# Editing a nanobody against a bacterial GIY-YIG domain-containing protein

Target, a bacterial GIY-YIG domain-containing protein: MERGGCTYIMTNTFNNVYYIGVTSDLYSRVLEHKEKRYPTSFTSKYNCTKLVYFVFYPTIEEAIGDEKRLKKWNRDWKIKLIGDQNPKWIDLFDENL

Starting nanobody, numbered sequentially: EVQLVESGGGVVQPGRSLRLSCAASGFDIIFRGMHWVRQAPGKGLEWIGWIYPGDSTNYNPSLKSLVTISRDDSTNTLYLQMNSLRAEDTAIYYCARQKPFSYDGSFDYWGKGTLVTVSS

Computed backbone of the complex, before any changes:
């Protein structure tokens, strides 16, 4: 039985730096970002501790595919994607996880 | 105001193909997960498949060989192509928008449906 996967986007408090990731455990992974568990990582360096978007897929392979596609999108498309589903740009960790 | 309007249903002979449309307004279809679902007479809802941002698709395994989901960004329209229709494909067909950030794929908006009757 295949495990599911999740594609997600983290940003800083100013909503101007974006990190796109994929994980099989969204809650744990976002906590790692928030704790800056890996201090030299992109999200630690740029304070990307706010979860602003996520989507679950039946398999991790589908989530990885979506992550790769999202990384190729320009900034304006990423802003529209997030804004359509999270128009207040709230931290989804506190309200949805 | 978000609206989803299905069209293209009707009476069709077994073995024929049919394409259903779902015109979306009030949001950009390319940034949302969109689903097709059907309900045969006297039965529960049956999920057909989804299309997600980036055009990733997934289908109910029992229907996978018979259906294709696509969309046209310029007309903000979702499509369901159905091939080799059978009497058991008689149903009301709905398009639905996936609720943001849901674990279970629940929907926040549904169309009113379009009836497809497959009959000799």
């Amino acid at each position: 039985m295949e495990r599911g996967g999740c594609t997600y986007i983290m940003t800083n408090t100013f909503n101007n730096v974006y990190y796109i990731g994929v994980t099989s455990d969204l809650y744990s992974r976002v906590l790692e970002h928030k704790e800056k568990r890996y201090p030299t990582s992109f999200t630690s360096k740029y304070n990307c501790t706010k979860l602003v978007y996520f989507v679950f897929y039946p398999t991790i392979e589908e989530a990885i595919g979506d992550e790769k596609r999202l990384k190729k999108w320009n900034r304006d498309w990423k802003i529209k994607l997030i804004g359509d589903q999270n128009p207040k740009w709230i931290d989804l960790f506190d309200e949805n996880l | 105001e978000v609206q989803l309007v299905e069209s293209g249903g009707g009476v069709v002979q077994p073995g024929r193909s049919l394409r259903l449309s779902c015109a979306a307004s009030g949001f950009d279809i390319i940034f949302r997960g969109m689903h097709w679902v059907r309900q045969a007479p006297g039965k529960g809802l049956e999920w057909i498949g989804w299309i997600y941002p980036g055009d990733s698709t997934n289908y109910n395994p029992s229907l996978k060989s018979l259906v294709t989901i696509s969309r046209d960004d310029s007309t903000n329209t979702l499509y369901l192509q159905m091939n080799s229709l059978r009497a058991e494909d008689t149903a009301i067909y709905y398009c639905a928008r996936q609720k943001p950030f849901s674990y279970d794929g629940s929907f926040d908006y549904w169309g009113k449906g379009t009836l497809v009757t497959v009959s000799s």

None of these binders has been made or tested; all structures and binding effects are predictions.

## Candidate 1: F101A

The starting design is our first reference. Its CDR3 residue F101 rests against target Y53, F54, Q85, N86 and L92. What happens to predicted binding with F101A is that it goes down.

The candidate has no reliable pose, but alanine is probably too small to cover the surface under the ring. F101 stays.

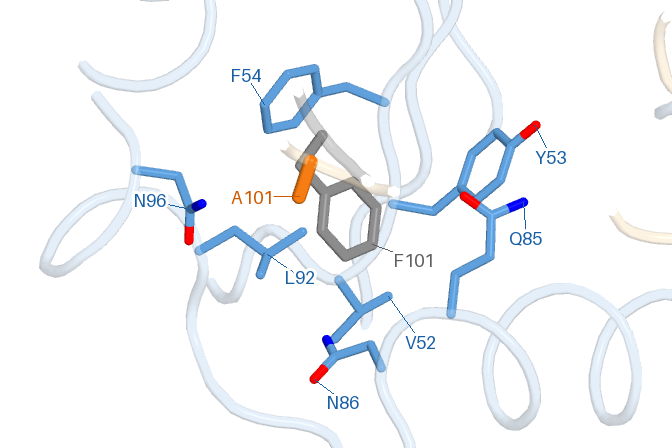
F101A overlaid on the reference pose near target Y53, F54 and L92, with the old side chain gray, the new one orange and target residues blue. The close-ups each come from a single predicted structure, whose polar contacts are dashed; the text counts only contacts that most of the models share.

## Candidate 2: S56Y

Binder S56, in CDR2, only grazes target Y57 and R69. Predicted binding to the target under S56Y is improved.

The tyrosine lies against target Y57, E62, G65, D66 and R69 and hydrogen-bonds to the E62 backbone, likely filling space that serine leaves empty. Binder P53 also reaches target W73 and binder N58 bonds to E62, while binder W50 leaves target P58. This becomes the reference.

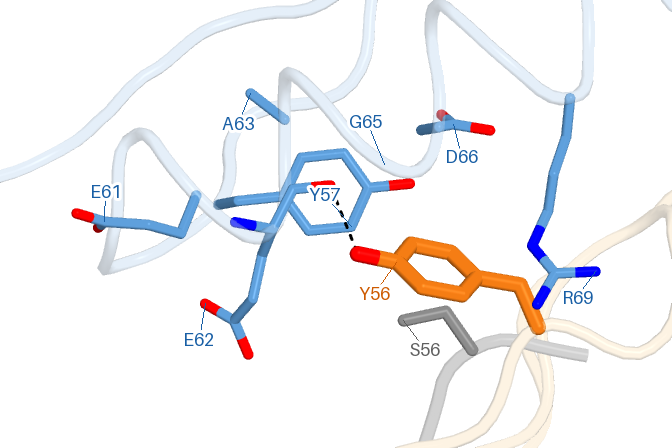
S56Y beside target Y57, E62, D66 and R69.

## Candidate 3: Y52K

In CDR2, binder Y52 sits on the target strand residues V55 and Y57. Modelled binding with Y52K worsens sharply.

No dependable pose emerges. A flexible, charged lysine is presumably a poor substitute for a ring on this largely nonpolar patch. The edit is dropped.

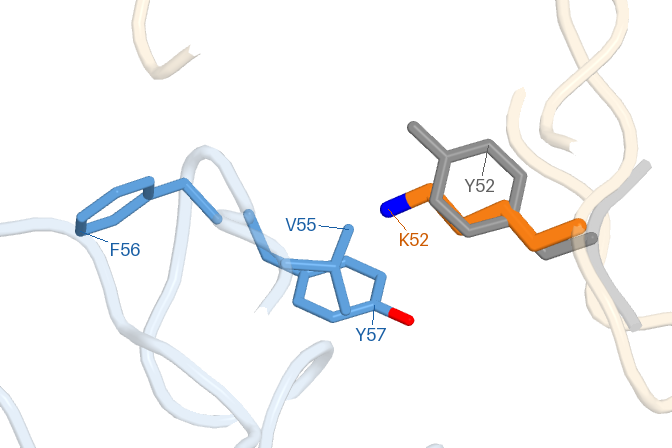
Y52K with target V55, F56 and Y57.

## Candidate 4: P53L

The neighbouring binder residue, P53, touches target W73 and L81. With P53L, predicted binding goes up.

Leucine keeps both contacts, adds target L70 and makes a backbone hydrogen bond to target R69. Binder Y52 trades its contact with target Y57 for hydrogen bonds to target Y53 and Q85. Backbone-mediated bonds from binder G54 to target R69 and binder Y56 to target E62 disappear. Greater hydrophobic reach and a freer backbone may both help. P53L joins the reference.

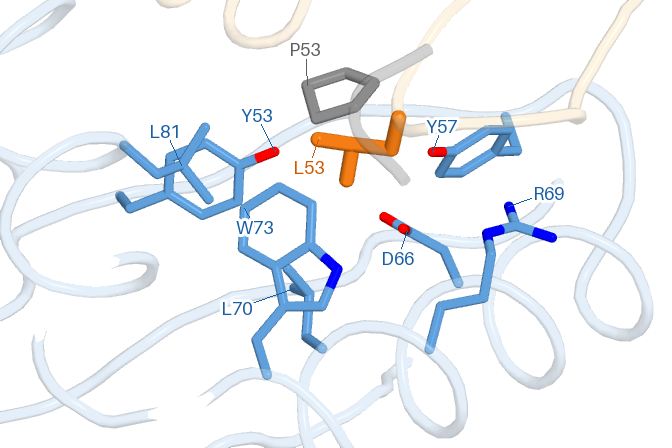
P53L among target R69, L70, W73 and L81.

## Candidate 5: Y52F

Binder Y52 now hydrogen-bonds to target Y53 and Q85 while resting on V55. Computed binding under Y52F is severely impaired.

Phenylalanine touches target V55 and Y57 but cannot make those bonds. Only the hydroxyl has been removed, which suggests that it matters greatly here. Y52 stays.

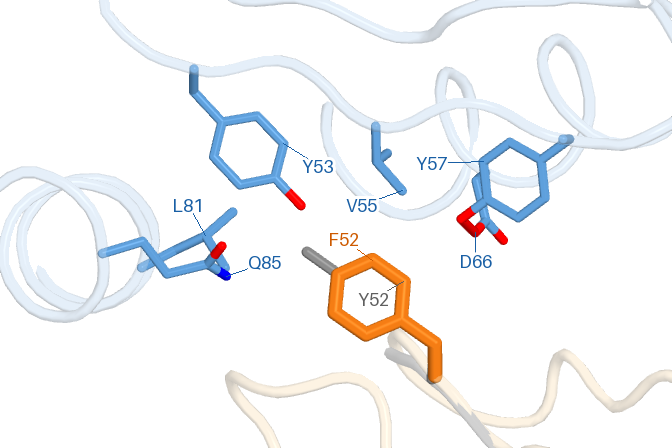
Y52F near target Y53, V55, Y57 and Q85.

## Candidate 6: Y56D

Binder Y56 contacts target Y57 and E62, with a hydrogen bond to the latter. Predicted binding with Y56D worsens greatly.

Aspartate forms a salt bridge with target R69, but apparently that cannot replace the ring's packing. Its negative charge may also sit badly near target E62. The reference is unchanged.

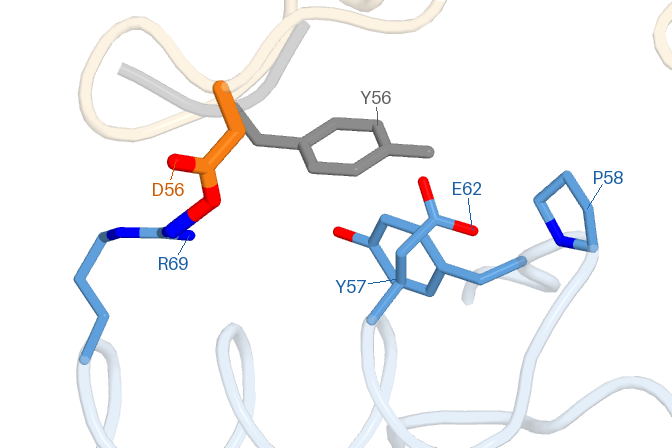
Y56D with target Y57, E62 and R69.

## Candidate 7: F101D

Binder F101 still covers target Y53, F54, Q85, N86 and L92. What happens to modelled binding with F101D is that it drops steeply.

There is no trustworthy pose to inspect, though burying a charge against aromatic and aliphatic side chains is likely costly. F101 is kept.

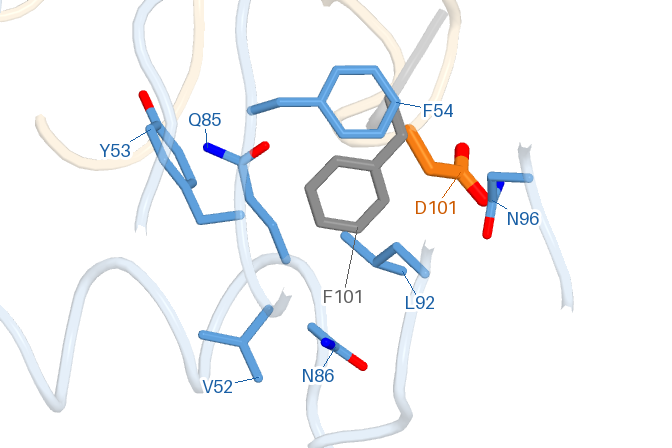
F101D overlaid on the reference pose beside target Y53, F54 and L92.

## Candidate 8: F31Y

Binder F31, in CDR1, nestles among target W73, W77, K80, L81 and D84, and its backbone hydrogen-bonds to Q85. Binding under F31Y is predicted to be impaired.

Tyrosine retains all of these except target W77, and binder R32 loses its hydrogen bond to the target D84 backbone. The added hydroxyl may shift the ring out of a snug fit. The edit is discarded.

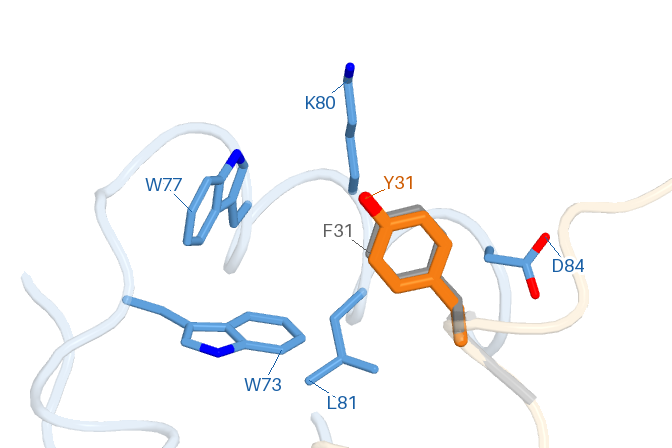
F31Y among target W73, W77, K80, L81 and D84.

## Candidate 9: W50Y and Y56S

Binder W50, in CDR2, touches target Y57, while binder Y56 engages target Y57 and E62. Computed binding with W50Y and Y56S worsens.

The new Y50 hydrogen-bonds to target E62, but S56 hardly reaches the surface. Binder F31 and R32 lose contacts with target D84, and binder Y52 regains target Y57 but loses its bond to Q85. Undoing S56Y plausibly contributes, although W50Y is never tried alone. Neither edit is kept.

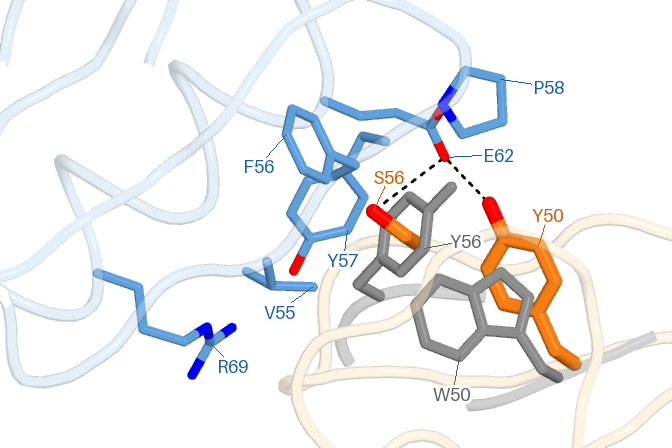
W50Y and Y56S near target Y57, P58 and E62.

## Candidate 10: Y52F and D55G

Binder Y52 bonds to target Y53 and Q85, whereas binder D55, also in CDR2, has no lasting contact. With Y52F and D55G, predicted binding goes far down.

F52 lies against target Y57 and D66, G55 brushes target R69, and binder Y56 loses its contact with target Y57 and its bond to E62. Given candidate 5, the missing hydroxyl could be explanation enough, so the effect of D55G is unclear. The reference stands.

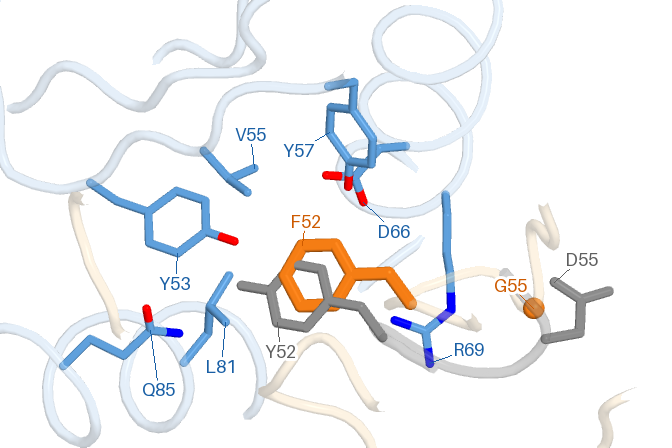
Y52F and D55G with target Y53, Y57, D66, R69 and Q85.

## Candidate 11: G54E

Binder G54, in CDR2, has no consistent partner in the reference. Modelled binding to the target under G54E is improved.

Glutamate settles against target R69, although binder L53 loses its backbone bond to that residue. Added contact and complementary charge are the likely reasons. G54E is carried forward.

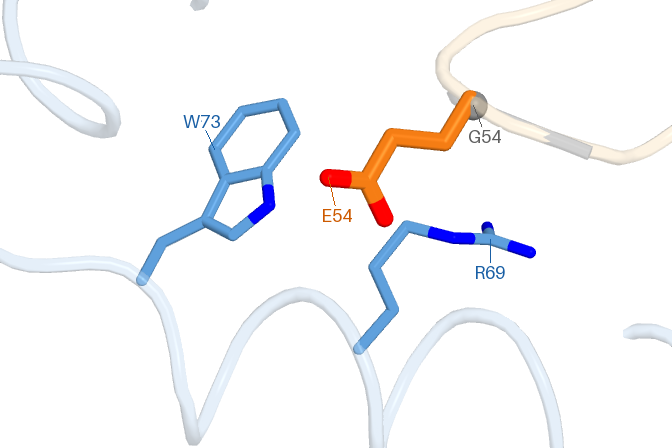
G54E beside target R69 and W73.

## Candidate 12: F31V

The ring of binder F31 contacts target W73, W77, K80, L81 and D84. Predicted binding with F31V worsens markedly.

Valine keeps the backbone bond to target Q85 but misses W77 and K80. Binder D28 gains a salt bridge to K80, while binder R32 loses its bond to the target D84 backbone. Valine seems too short to span the site, and F31 stays.

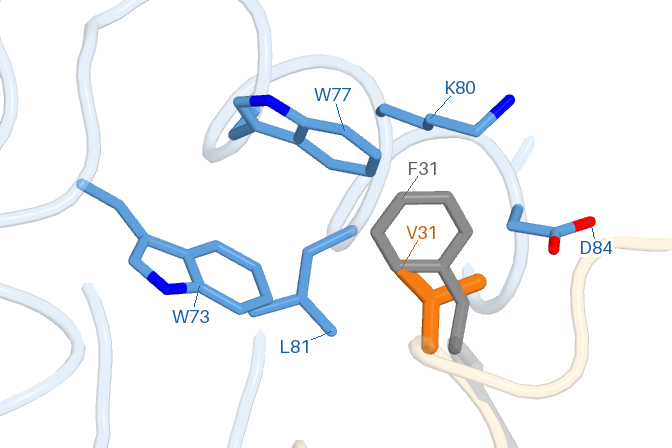
F31V near target W73, W77, K80 and L81.

## Candidate 13: F101I

Binder F101 spans target Y53, F54, Q85, N86 and L92. What happens to computed binding with F101I is that it falls a long way.

Isoleucine adds a backbone bond to target Q85 but gives up Y53 and N86, and binder Y103 loses its hold on target N96 and L97. Hydrophobicity without a broad, flat ring appears insufficient. The edit is dropped.

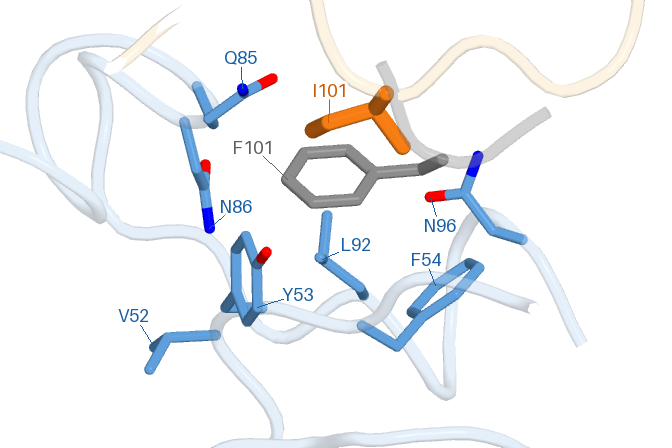
F101I with target Y53, F54, Q85, N86 and L92.

## Candidate 14: Y52M and Y103W

Binder Y52 bonds to target Y53 and Q85. Binder Y103, in CDR3, lies on target F54, F56 and L97 and hydrogen-bonds to the N96 backbone. Predicted binding under Y52M and Y103W is heavily impaired.

The pose is too uncertain to read. Both edits remove a hydrogen-bonding hydroxyl, which may explain the drop, but their effects cannot be separated. Both tyrosines stay.

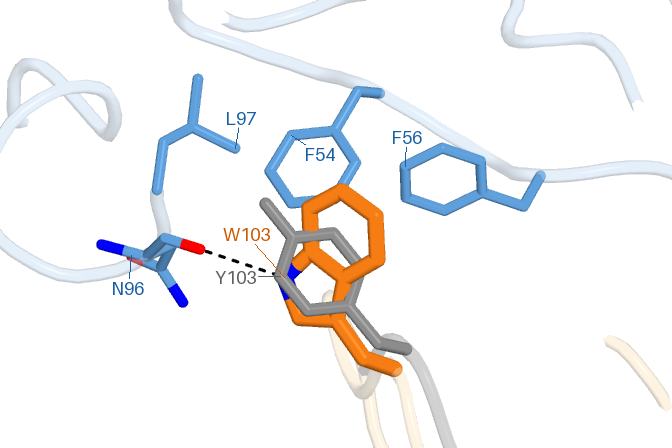
Y103W near target F54, F56, N96 and L97.

## Candidate 15: Y52V

Binder Y52 leans on target V55 as well as bonding to Y53 and Q85. Modelled binding with Y52V worsens drastically.

The candidate cannot be placed with confidence. Valine lacks both the ring and the hydroxyl, so it probably cannot bridge these residues. The reference is unchanged.

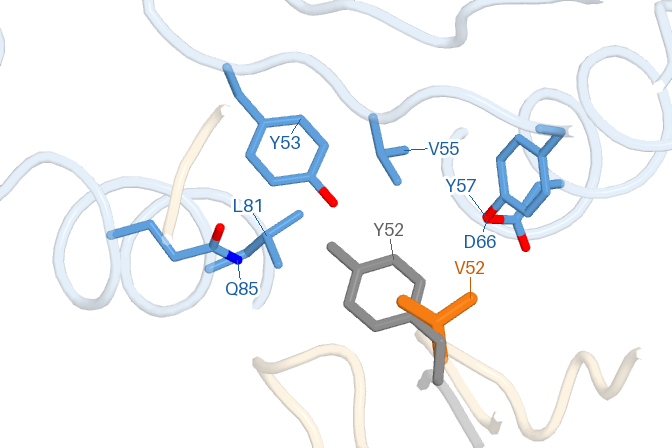
Y52V beside target Y53, V55 and Q85.

## Candidate 16: F31I

Binder F31 occupies the site lined by target W73, W77, K80, L81 and D84. With F31I, predicted binding goes down sharply.

Isoleucine keeps the backbone bond to target Q85 but misses W73 and L81. As with valine, binder D28 pairs with target K80 and binder R32 loses its bond to the target D84 backbone. Each branched residue seems to cover only part of the ring's footprint. F31 is retained.

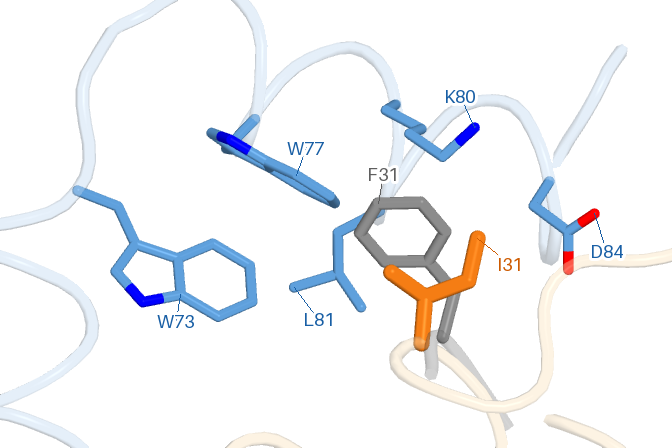
F31I among target W73, W77, K80, L81 and D84.

## Candidate 17: I30F and R32W

In CDR1, binder I30 touches target W77. Binder R32 contacts target Q85 and holds D84 through a salt bridge and a hydrogen bond to its backbone. Computed binding under I30F and R32W is improved.

F30 reaches both target W73 and W77, and W32 lies on target D84 and Q85. Binder F31 leaves D84, and the backbone of binder F101 replaces Y103 as the partner of target N96. Broader aromatic packing may outweigh the lost salt bridge, but neither edit can be credited alone. Both are kept.

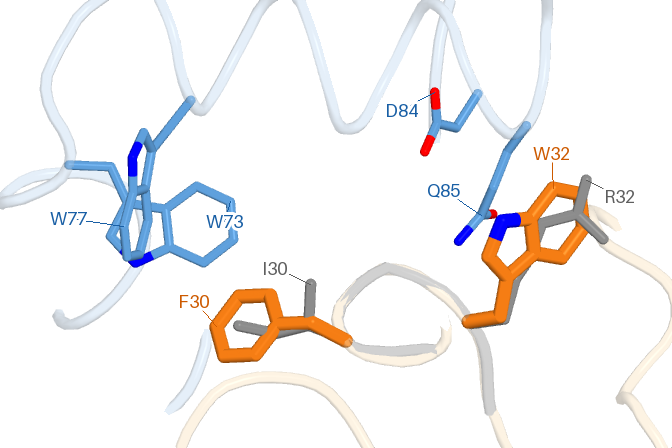
I30F and R32W with target W73, W77, D84 and Q85.

## What this target wants from a binder

The best design is candidate 17, which carries I30F, R32W, P53L, G54E and S56Y. It is predicted to bind far better than the start, with a confidently modelled interface.

Final sequence: EVQLVESGGGVVQPGRSLRLSCAASGFDIFFWGMHWVRQAPGKGLEWIGWIYLEDYTNYNPSLKSLVTISRDDSTNTLYLQMNSLRAEDTAIYYCARQKPFSYDGSFDYWGKGTLVTVSS

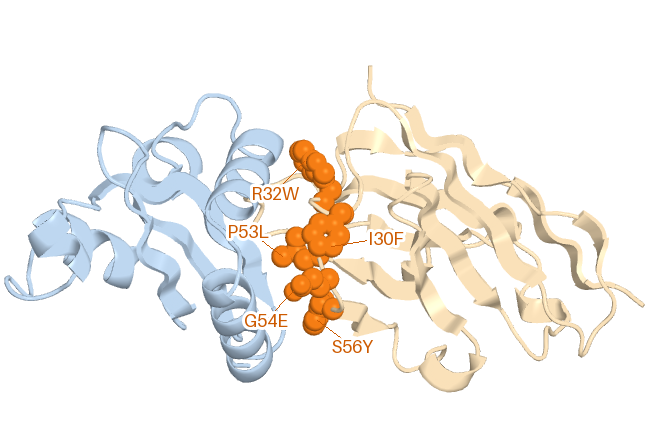
The final complex, with the target pale blue, the binder pale orange and side chains that differ from the start as orange spheres.

The predictions favor an aromatic anchor in each CDR. They prefer phenylalanine at binder position 31, against target W73, K80 and L81, and at 101, against target Y53, F54 and L92. At binder position 52 they prefer tyrosine, whose hydroxyl can bond to target Y53 and Q85.

Around those anchors, they favor leucine at binder position 53 by target W73, glutamate at 54 by target R69, and tyrosine at 56 on target Y57 and E62. In the final model, binder E54 and D55 both form salt bridges with R69, and binder Y103 covers target F56 and L97. Binder F30 and W32 are supported only as a pair.

The predictions argue against shrinking the anchors, swapping their rings for branched side chains, or introducing charges such as Y52K, Y56D and F101D. Even a hydroxyl matters in these models: keep it at binder position 52 and leave it off at 31.